# Side-chain preferences at a binding site on a Mesorhizobium isochorismatase family protein

The target, an isochorismatase family protein from an unclassified Mesorhizobium (possibly one domain of it), had the sequence: MIRSRDGIEIPASLAEWCDPRRTALVVYDMQVGICRQVAGAATIVERTGTVLEAARVAGMRVAFTRHLSLPRKWMGATQLRTAMAWQRRDSPDTVEPWFPRDAEATRIVPELEPPR

The starting design was a 77-residue minibinder: SFLKDLKYFPYNDNDKDGDFVLILAGPNPEGGIPFLILMQFDEDLFDEDDEEVREKLKKSIQKFLSKHFGDNHEIIF

A model of the two together, with the target as the first chain:
């Protein structure tokens, strides 16, 4: 641990970050539709799988995140602005909900799902 | 080992939870696609395996994501 001038402690190494009693691994938005749009996604998914396996063997808590699109009528200014940028739209009226809860694009990539 | 490919991004939450976040192997946290996030908590948080612990973890993840990556995330355990 490294201590700041204000007495705040931070991990000094990755080994201190790997204590399963107090560390969680969060797999961020590794969704089919997002990975389809990212160059090098296959390598990213493969490396994520390696880290995920090591974390589970070590007994670390694991959580996944999914980005979800709100129905168009429920999107606020922030959601519309993000969607316009991602979809390259000039008007909020043309924004589409690319990641609804039940769509294939919204699913976590199957390479990272545990076997049944 | 997977540890030598990781990038450390220290983050102190002003909440009293003592959370630290490390964004691993991502292009950048503001506009990129972070692949993995390590969150570290006070040691006592994970000594028990019950719904209260799970809810605290979920809330901490949601708070971090809302602050840095926007809303509209679902957390799955």
């Amino acid at each position: 641990m490294i201590r700041s001038r204000d007495g705040i402690e931070i991990p000094a190494s990755l080994a201190e970050w790997c204590d399963p009693r107090r560390t969680a691994l969060v797999v961020y938005d590794m969704q089919v539709g997002i990975c389809r749009q990212v160059a090098g996604a296959a390598t990213i998914v493969e490396r994520t799988g390696t880290v995920l396996e090591a974390a589970r063997v070590a007994g670390m808590r694991v959580a996944f995140t999914r980005h979800l699109s709100l129905p168009r009528k429920w999107m606020g200014a922030t959601q519309l602005r993000t969607a316009m940028a991602w979809q390259r739209r000039d008007s909020p009226d043309t924004v589409e909900p690319w990641f609804p809860r039940d769509a294939e694009a919204t699913r976590i990539v199957p390479e990272l799902e545990p076997p049944r | 080992s997977f540890l030598k490919d990781l990038k450390y991004f220290p983050y102190n939450d002003n909440d009293k939870d003592g959370d630290f976040v490390l964004i691993l192997a991502g292009p950048n946290p503001e506009g990129g696609i972070p692949f993995l996030i390590l969150m570290q908590f006070d040691e006592d948080l994970f000594d028990e395996d019950d719904e209260e612990v799970r809810e605290k973890l979920k809330k901490s993840i949601q708070k971090f994501l809302s602050k840095h990556f926007g809303d509209n995330h679902e957390i799955i355990f």

The site centered on the target's strand from Thr23 to Tyr28, which paired with binder strand 3. On one side, binder helix 1 met target Leu14, Val51 and Ala54. On the other, binder strand 4 paired with target Phe64 and Arg66, and a binder loop lay against target Arg21, Arg22 and Arg61.

All structures and binding outcomes were predicted, and none came from measurement. Each mutant was made from the running best and compared with it, and its edits were kept only if it took that place.

## The central strand and its neighbors

The first mutant combined p.Ile33Val and p.Pro34Val in strand 3, where Ile33 had touched target Val38 and Pro34 target Tyr28. The pair was predicted to be tolerated, without gain. Val34 still met Tyr28, while the shorter Val33 lost its contact, which suggested that it had contributed little.

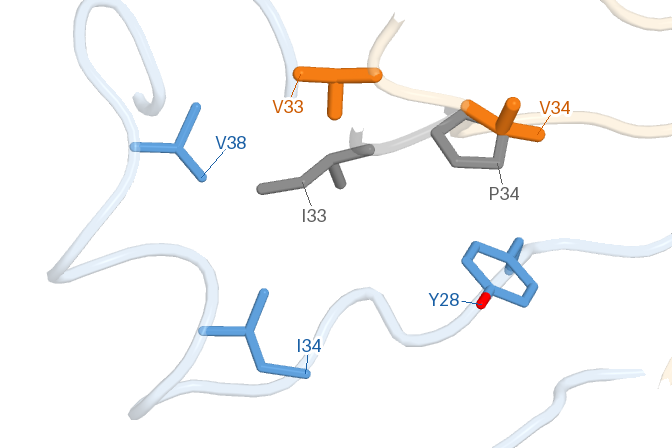
The edits p.Ile33Val and p.Pro34Val near target Tyr28, Ile34 and Val38, with old side chains gray, new ones orange and target residues blue. Here and below, any dashes link polar atoms that lie close in one sampled model; some don't hold up in repeat predictions, and the text doesn't count them.

Next came p.Leu3Ile and p.Ile37Val. Binder Leu3 had rested on target Leu14, and Ile37 on target Tyr28. The calculation neither favored nor disfavored the mutant. Both contacts disappeared, but Val37 kept the backbone hydrogen bond to target Val26, probably the more important role of this position.

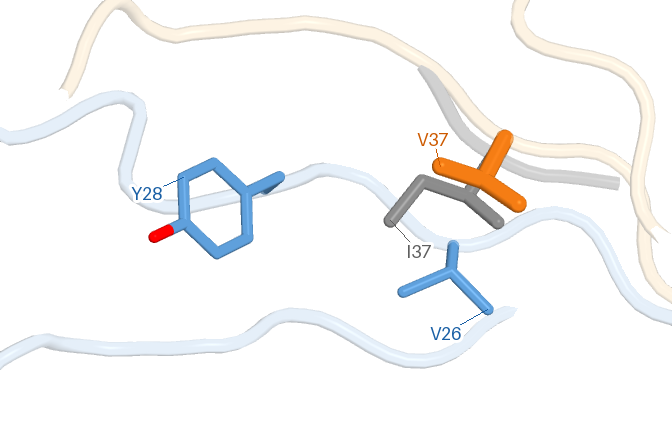
The edit p.Ile37Val beside target Val26 and Tyr28.

In the mutant carrying p.Val21Phe and p.Gln40His, the outgoing valine had grazed target Trp17, and the glutamine had hydrogen-bonded to target Arg22 and Thr23. Predicted binding stayed level. Phe21 found no steady partner, while His40 kept the Thr23 bond and lay against target Pro11, Trp17 and Arg22, apparently an even trade.

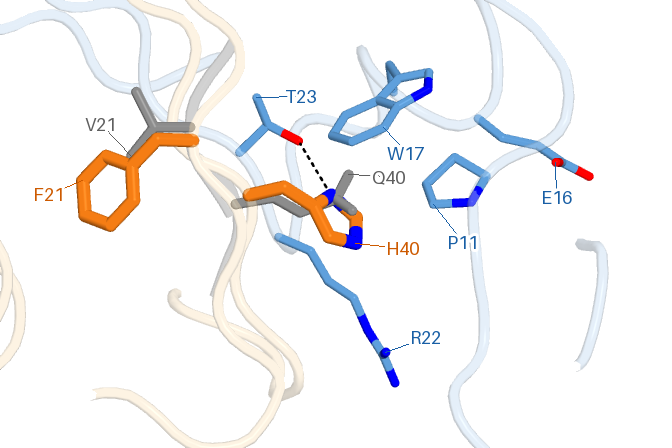
The edits p.Val21Phe and p.Gln40His near target Pro11, Trp17, Arg22 and Thr23.

The edit p.Gln40His was then paired with p.Phe20Ser, which removed a ring that had covered target Pro11 and Trp17. This mutant was predicted to be tolerated. Ser20 still touched Trp17, and His40, here without the Thr23 bond, reached both residues and may have made up for the missing ring.

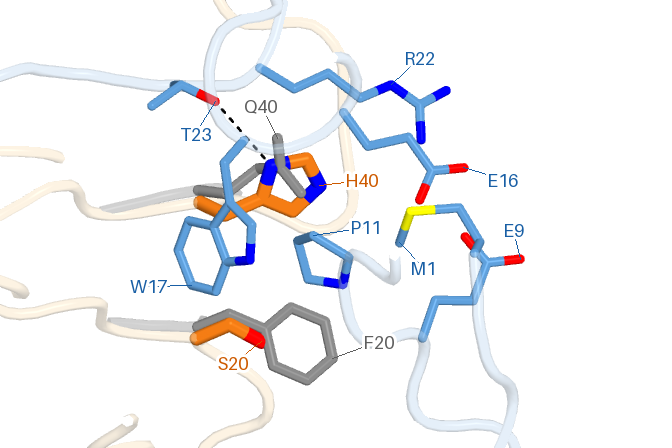
The edits p.Phe20Ser and p.Gln40His near target Pro11, Trp17 and Arg22.

The edit p.Leu36Ile, combined with p.Ile37Val, altered a side chain nestled among target Leu25, Val27, Thr48 and Val51. The calculation showed no preference. Ile36 kept all those neighbors, as might be expected of an isomer in a largely nonpolar pocket, and Val37 again let go of target Tyr28.

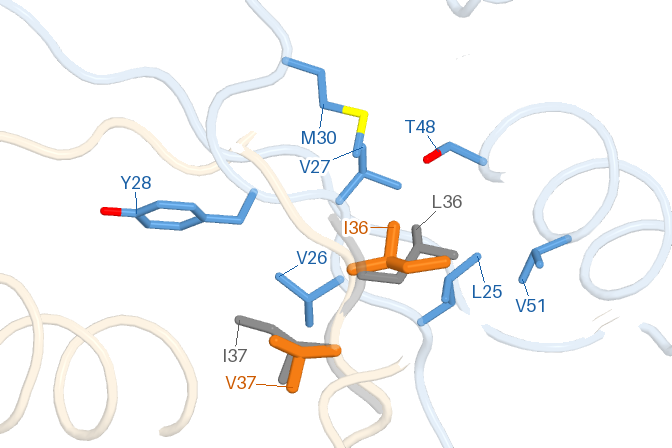
The edits p.Leu36Ile and p.Ile37Val among target Leu25, Val26, Val27, Tyr28, Thr48 and Val51.

With p.Phe20Met and p.Phe77Gly, the binder gave up the ring over target Pro11 and Trp17 and a terminal ring on target Ala63. The changes were predicted to be neutral. Met20 retained Trp17, and Gly77 only brushed target Arg61 and Val62, so neither ring seemed essential.

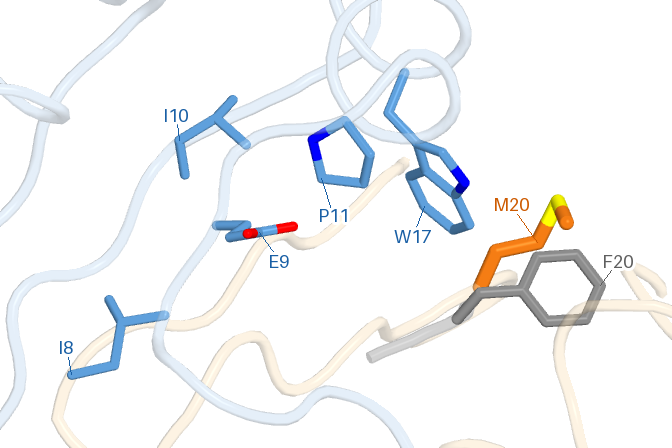
The edit p.Phe20Met near target Pro11 and Trp17.

Another mutant joined p.Gln40His to p.Phe35Val, at a position whose ring had lain against target Met30 and Ile44. It was favored by the calculation and became the running best. Val35 lost those contacts but kept its backbone bond to target Tyr28, His40 bonded to target Thr23, and binder Asp50 gained a salt bridge with target Arg61. A compact, β-branched residue may have suited the paired strand. Earlier His40 mutants had been neutral, which hinted at Val35, but neither edit was tested alone.

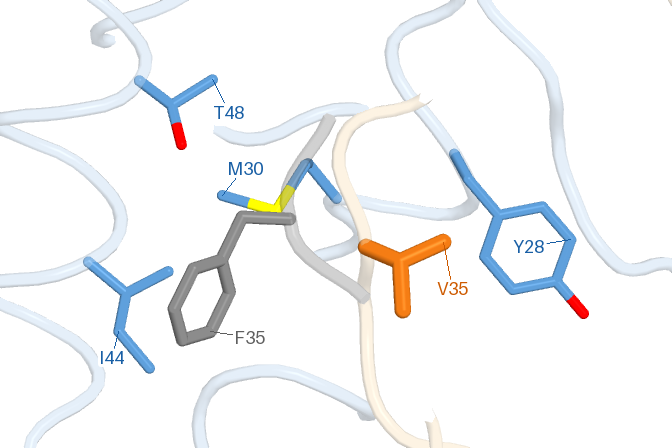
The edit p.Phe35Val beside target Tyr28, Met30 and Ile44.

The single edit p.His40Phe replaced the histidine that had touched target Arg22 and bonded to Thr23. It was predicted to be damaging. Phe40 spread over target Met1, Pro11, Trp17 and Arg22, but its ring could form no hydrogen bond. Since histidine had once been tolerated without the Thr23 bond, the likelier explanation was a general preference for a polar side chain here.

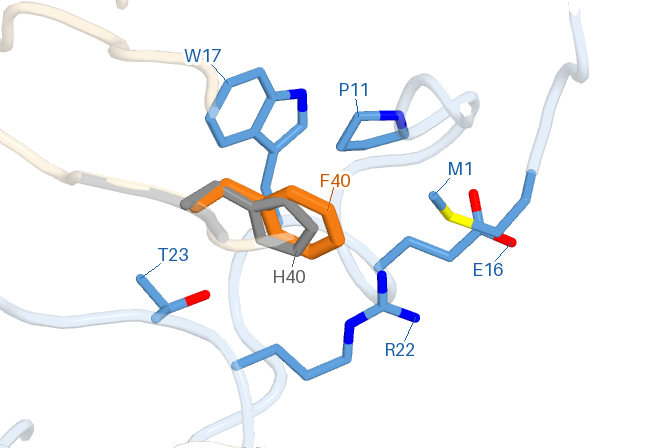
The edit p.His40Phe among target Met1, Pro11, Trp17, Arg22 and Thr23.

Binder Leu38, changed by p.Leu38Phe, had sat among target Leu14, Trp17, Thr23 and Leu25. The larger residue was predicted to be tolerated but brought no advantage. It exchanged Trp17 for target Met60, suggesting room for either hydrophobic shape.

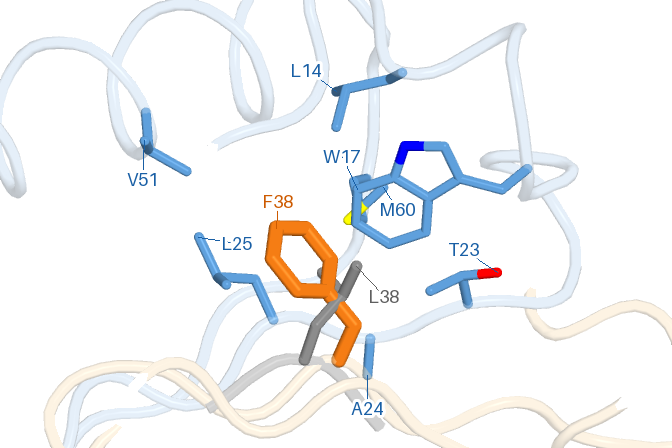
The edit p.Leu38Phe among target Leu14, Trp17, Thr23, Leu25 and Met60.

The edits p.Leu22Thr and p.Leu36Met affected a leucine that by then had no steady target contact and the leucine in the pocket at target Leu25. The calculation rated the mutant level with the running best. Thr22 touched target Trp17, and Met36 kept its pocket neighbors except Val27. The pocket appeared to accept varied nonpolar chains of about this size.

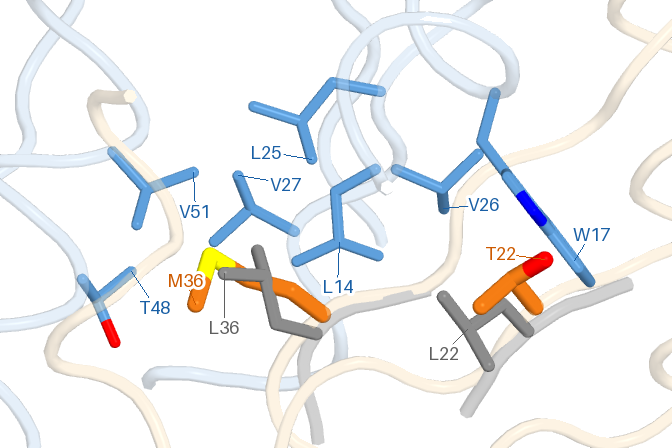
The edits p.Leu22Thr and p.Leu36Met near target Trp17, Leu25, Val27, Thr48 and Val51.

## Helix 1 and the loops

In helix 1, p.Asp5Leu replaced an aspartate that had no steady partner on the target. The edit was predicted to be advantageous and was carried forward. Leu5 settled against target Thr50 and Val51, and the binder shifted so that its Phe2 gained target Cys18, Ala55 and Met60. Replacing a charge with a hydrophobic group probably let the helix seat more fully on this nonpolar surface.

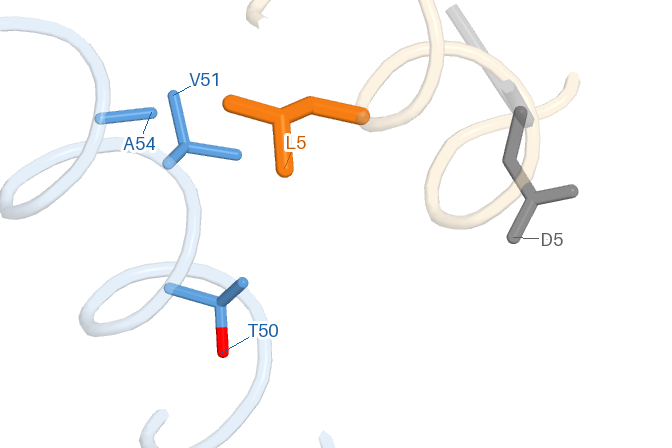
The edit p.Asp5Leu near target Thr50, Val51 and Ala54, with the old binder laid onto the new pose.

Binder Asn72 had made backbone-mediated hydrogen bonds with target His67 and Leu68 and touched Leu70. Its replacement, p.Asn72Leu, made no appreciable difference to the calculation. Leu72 lost the His67 bond, kept the Leu68 bond and leaned on both target leucines, so nonpolar contact may have offset the polar loss.

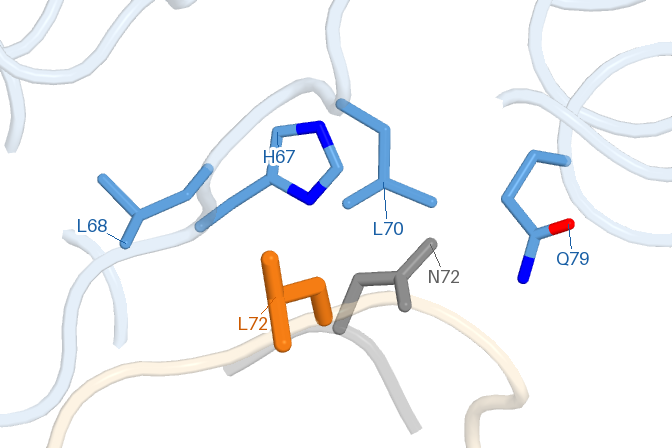
The edit p.Asn72Leu beside target His67, Leu68 and Leu70.

The edits p.Pro10Leu and p.Phe41Glu fell in separate loops. Pro10 had lacked steady target contacts, whereas the backbone of Phe41 had bonded to target Arg22. The mutant was strongly disfavored by the calculation. The pose shifted, the Arg22 bond was lost, and binder Leu6, Phe9 and Ala25 parted from target Leu14, Arg47 and Ile44, respectively. Leu10 only skimmed target Trp17, and Glu41 target Glu9 and Arg22. Either the loss of a loop-stiffening proline or an acid placed near Glu9 could have been responsible.

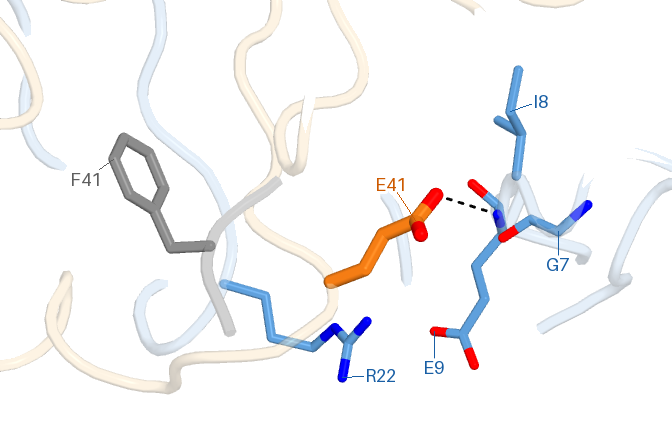
The edit p.Phe41Glu near target Glu9 and Arg22, with the old binder laid onto the new pose.

Further along the loop, p.Leu45Trp changed a residue that had both touched and hydrogen-bonded to target Arg21 and Arg61, and had also met Arg22. It was predicted to be tolerated. Trp45 made no steady target contact, and the contacts did not explain why this cost so little.

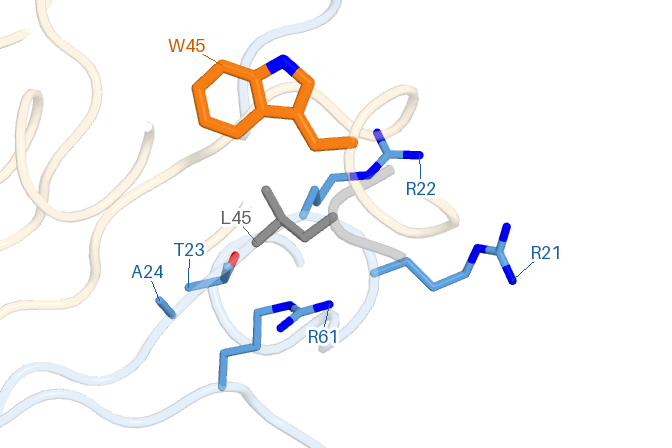
The edit p.Leu45Trp near target Arg21, Arg22 and Arg61.

The edit p.Val21Phe returned alongside p.Asp42Gln. Binder Val21 had touched target Trp17, and Asp42 had made a backbone-mediated bond with target Arg22. The calculation favored this mutant, which became the running best. Phe21 now reached target Leu14 as well as Trp17. Gln42 kept the Arg22 bond, lay along target Ile8 and Glu9, and bonded to the Glu9 backbone. A neutral amide plausibly approached that glutamate more easily than an acid, though the gain could not be assigned to either edit.

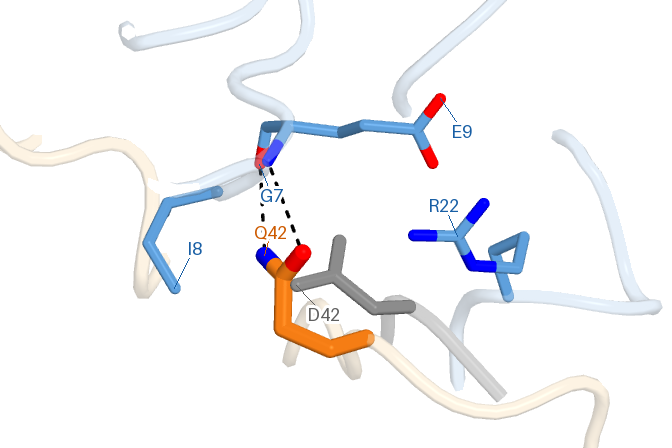
The edit p.Asp42Gln beside target Ile8, Glu9 and Arg22.

## The flanks of the central strand

The edits p.Leu3Glu and p.Lys7Glu put acids into helix 1, where Leu3 had covered target Leu14 and Ala15 and Lys7 had made no steady contact. Together they were predicted to be damaging. Glu3 kept those neighbors, added target Cys18 and bonded to the Ala15 backbone, while Glu7 stayed clear. Because an Ile3 mutant had lost contact here harmlessly, a charge against the nonpolar patch seemed a likelier cause than the missing leucine, although Glu7 may have contributed.

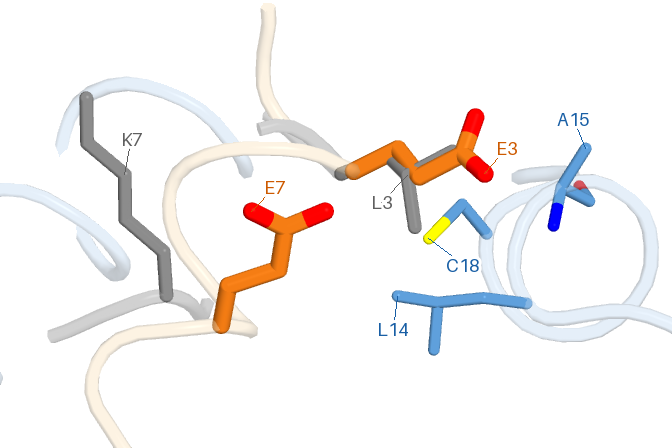
The edits p.Leu3Glu and p.Lys7Glu near target Leu14, Ala15 and Cys18.

In the mutant with p.Leu6Val and p.Phe20Pro, the outgoing leucine had bridged target Leu14 and Val51, and the phenylalanine had only grazed target Trp17. The calculation disfavored it. Neither new residue held a steady contact, and binder Leu38 lost target Trp17. Valine may have been too short to span the gap. Alternatively, proline, which lacks a backbone hydrogen-bond donor, may have disturbed strand 2 where serine and methionine had not.

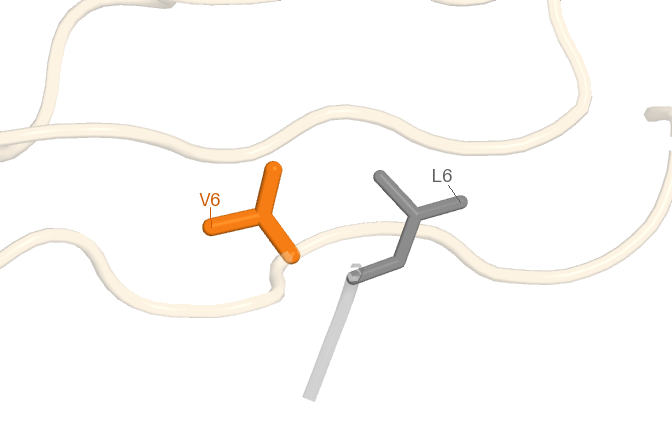
The edit p.Leu6Val, with the old binder laid onto the new pose and no target residue close enough to draw.

In strand 4, p.His73Arg accompanied p.Ile76Val. His73 had bonded to target Asp29 and touched Arg66 and His67, while Ile76 had rested on target Arg66. This mutant was predicted to be damaging. Arg73 gained a salt bridge with Asp29 and a hydrogen bond to target Tyr28, but Val76 lost Arg66, and binder Asn72 lost its backbone bond to target Leu68. Crowding by the arginine or thinner packing by the valine may have outweighed the new bonds.

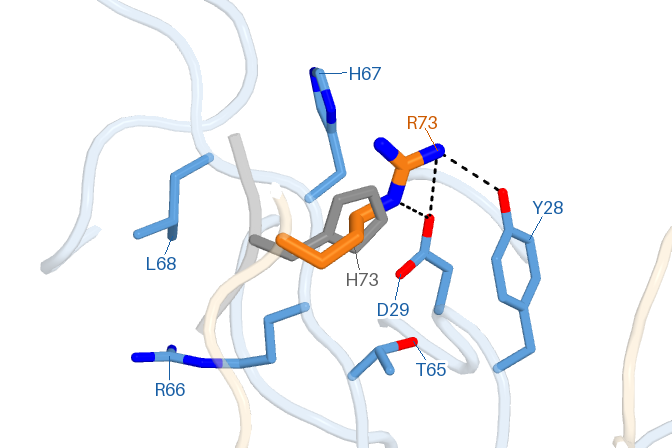
The edit p.His73Arg among target Tyr28, Asp29, Arg66 and His67.

## The interface as a whole

The best design overall carried p.Asp5Leu, p.Val21Phe, p.Phe35Val, p.Gln40His and p.Asp42Gln. It was strongly favored over the starting design by the calculation, and its interface was predicted with confidence.

Its sequence was: SFLKLLKYFPYNDNDKDGDFFLILAGPNPEGGIPVLILMHFQEDLFDEDDEEVREKLKKSIQKFLSKHFGDNHEIIF

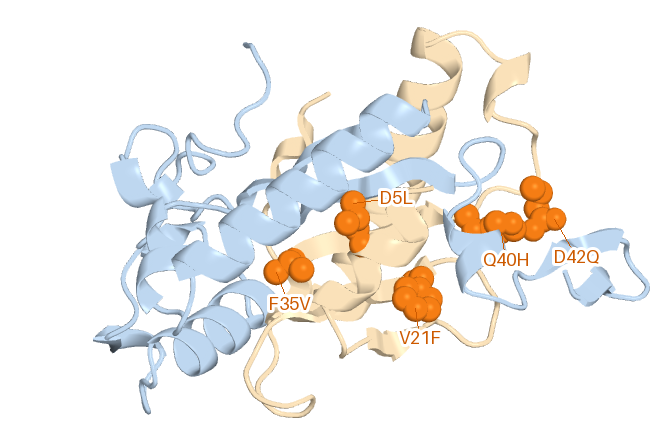
The final complex, with the target pale blue, the binder pale orange and the side chains that differ from the start as orange spheres.

The predictions favored a binder built on backbone pairing, with positions 35, 37, 39 and 41 bonded to target Tyr28, Val26, Ala24 and Arg22, and positions 74 and 76 to target Arg66 and Phe64. Valine sufficed at binder positions 35 and 37, while 36 and 38 accepted several hydrophobic side chains against target Leu25. Helix 1 fared best with a nonpolar face of Phe2, Leu3, Leu5 and Leu6 over target Leu14, Thr50 and Val51, and Leu5 was the only edit shown to help on its own. The favored design also placed Phe21 on target Leu14 and Trp17, and polar His40 and Gln42 near target Arg22 and Glu9.

The calculation argued against phenylalanine at binder position 40. On the evidence of paired edits, it also cautioned against added acids in helix 1 or at position 41, losing Pro10, shortening Leu6 or Ile76, proline at 20 and arginine at 73. Extra contacts were not in themselves predicted to help, and the favored designs were those that preserved the strand pairing and matched each side chain's polarity to the surface beneath it.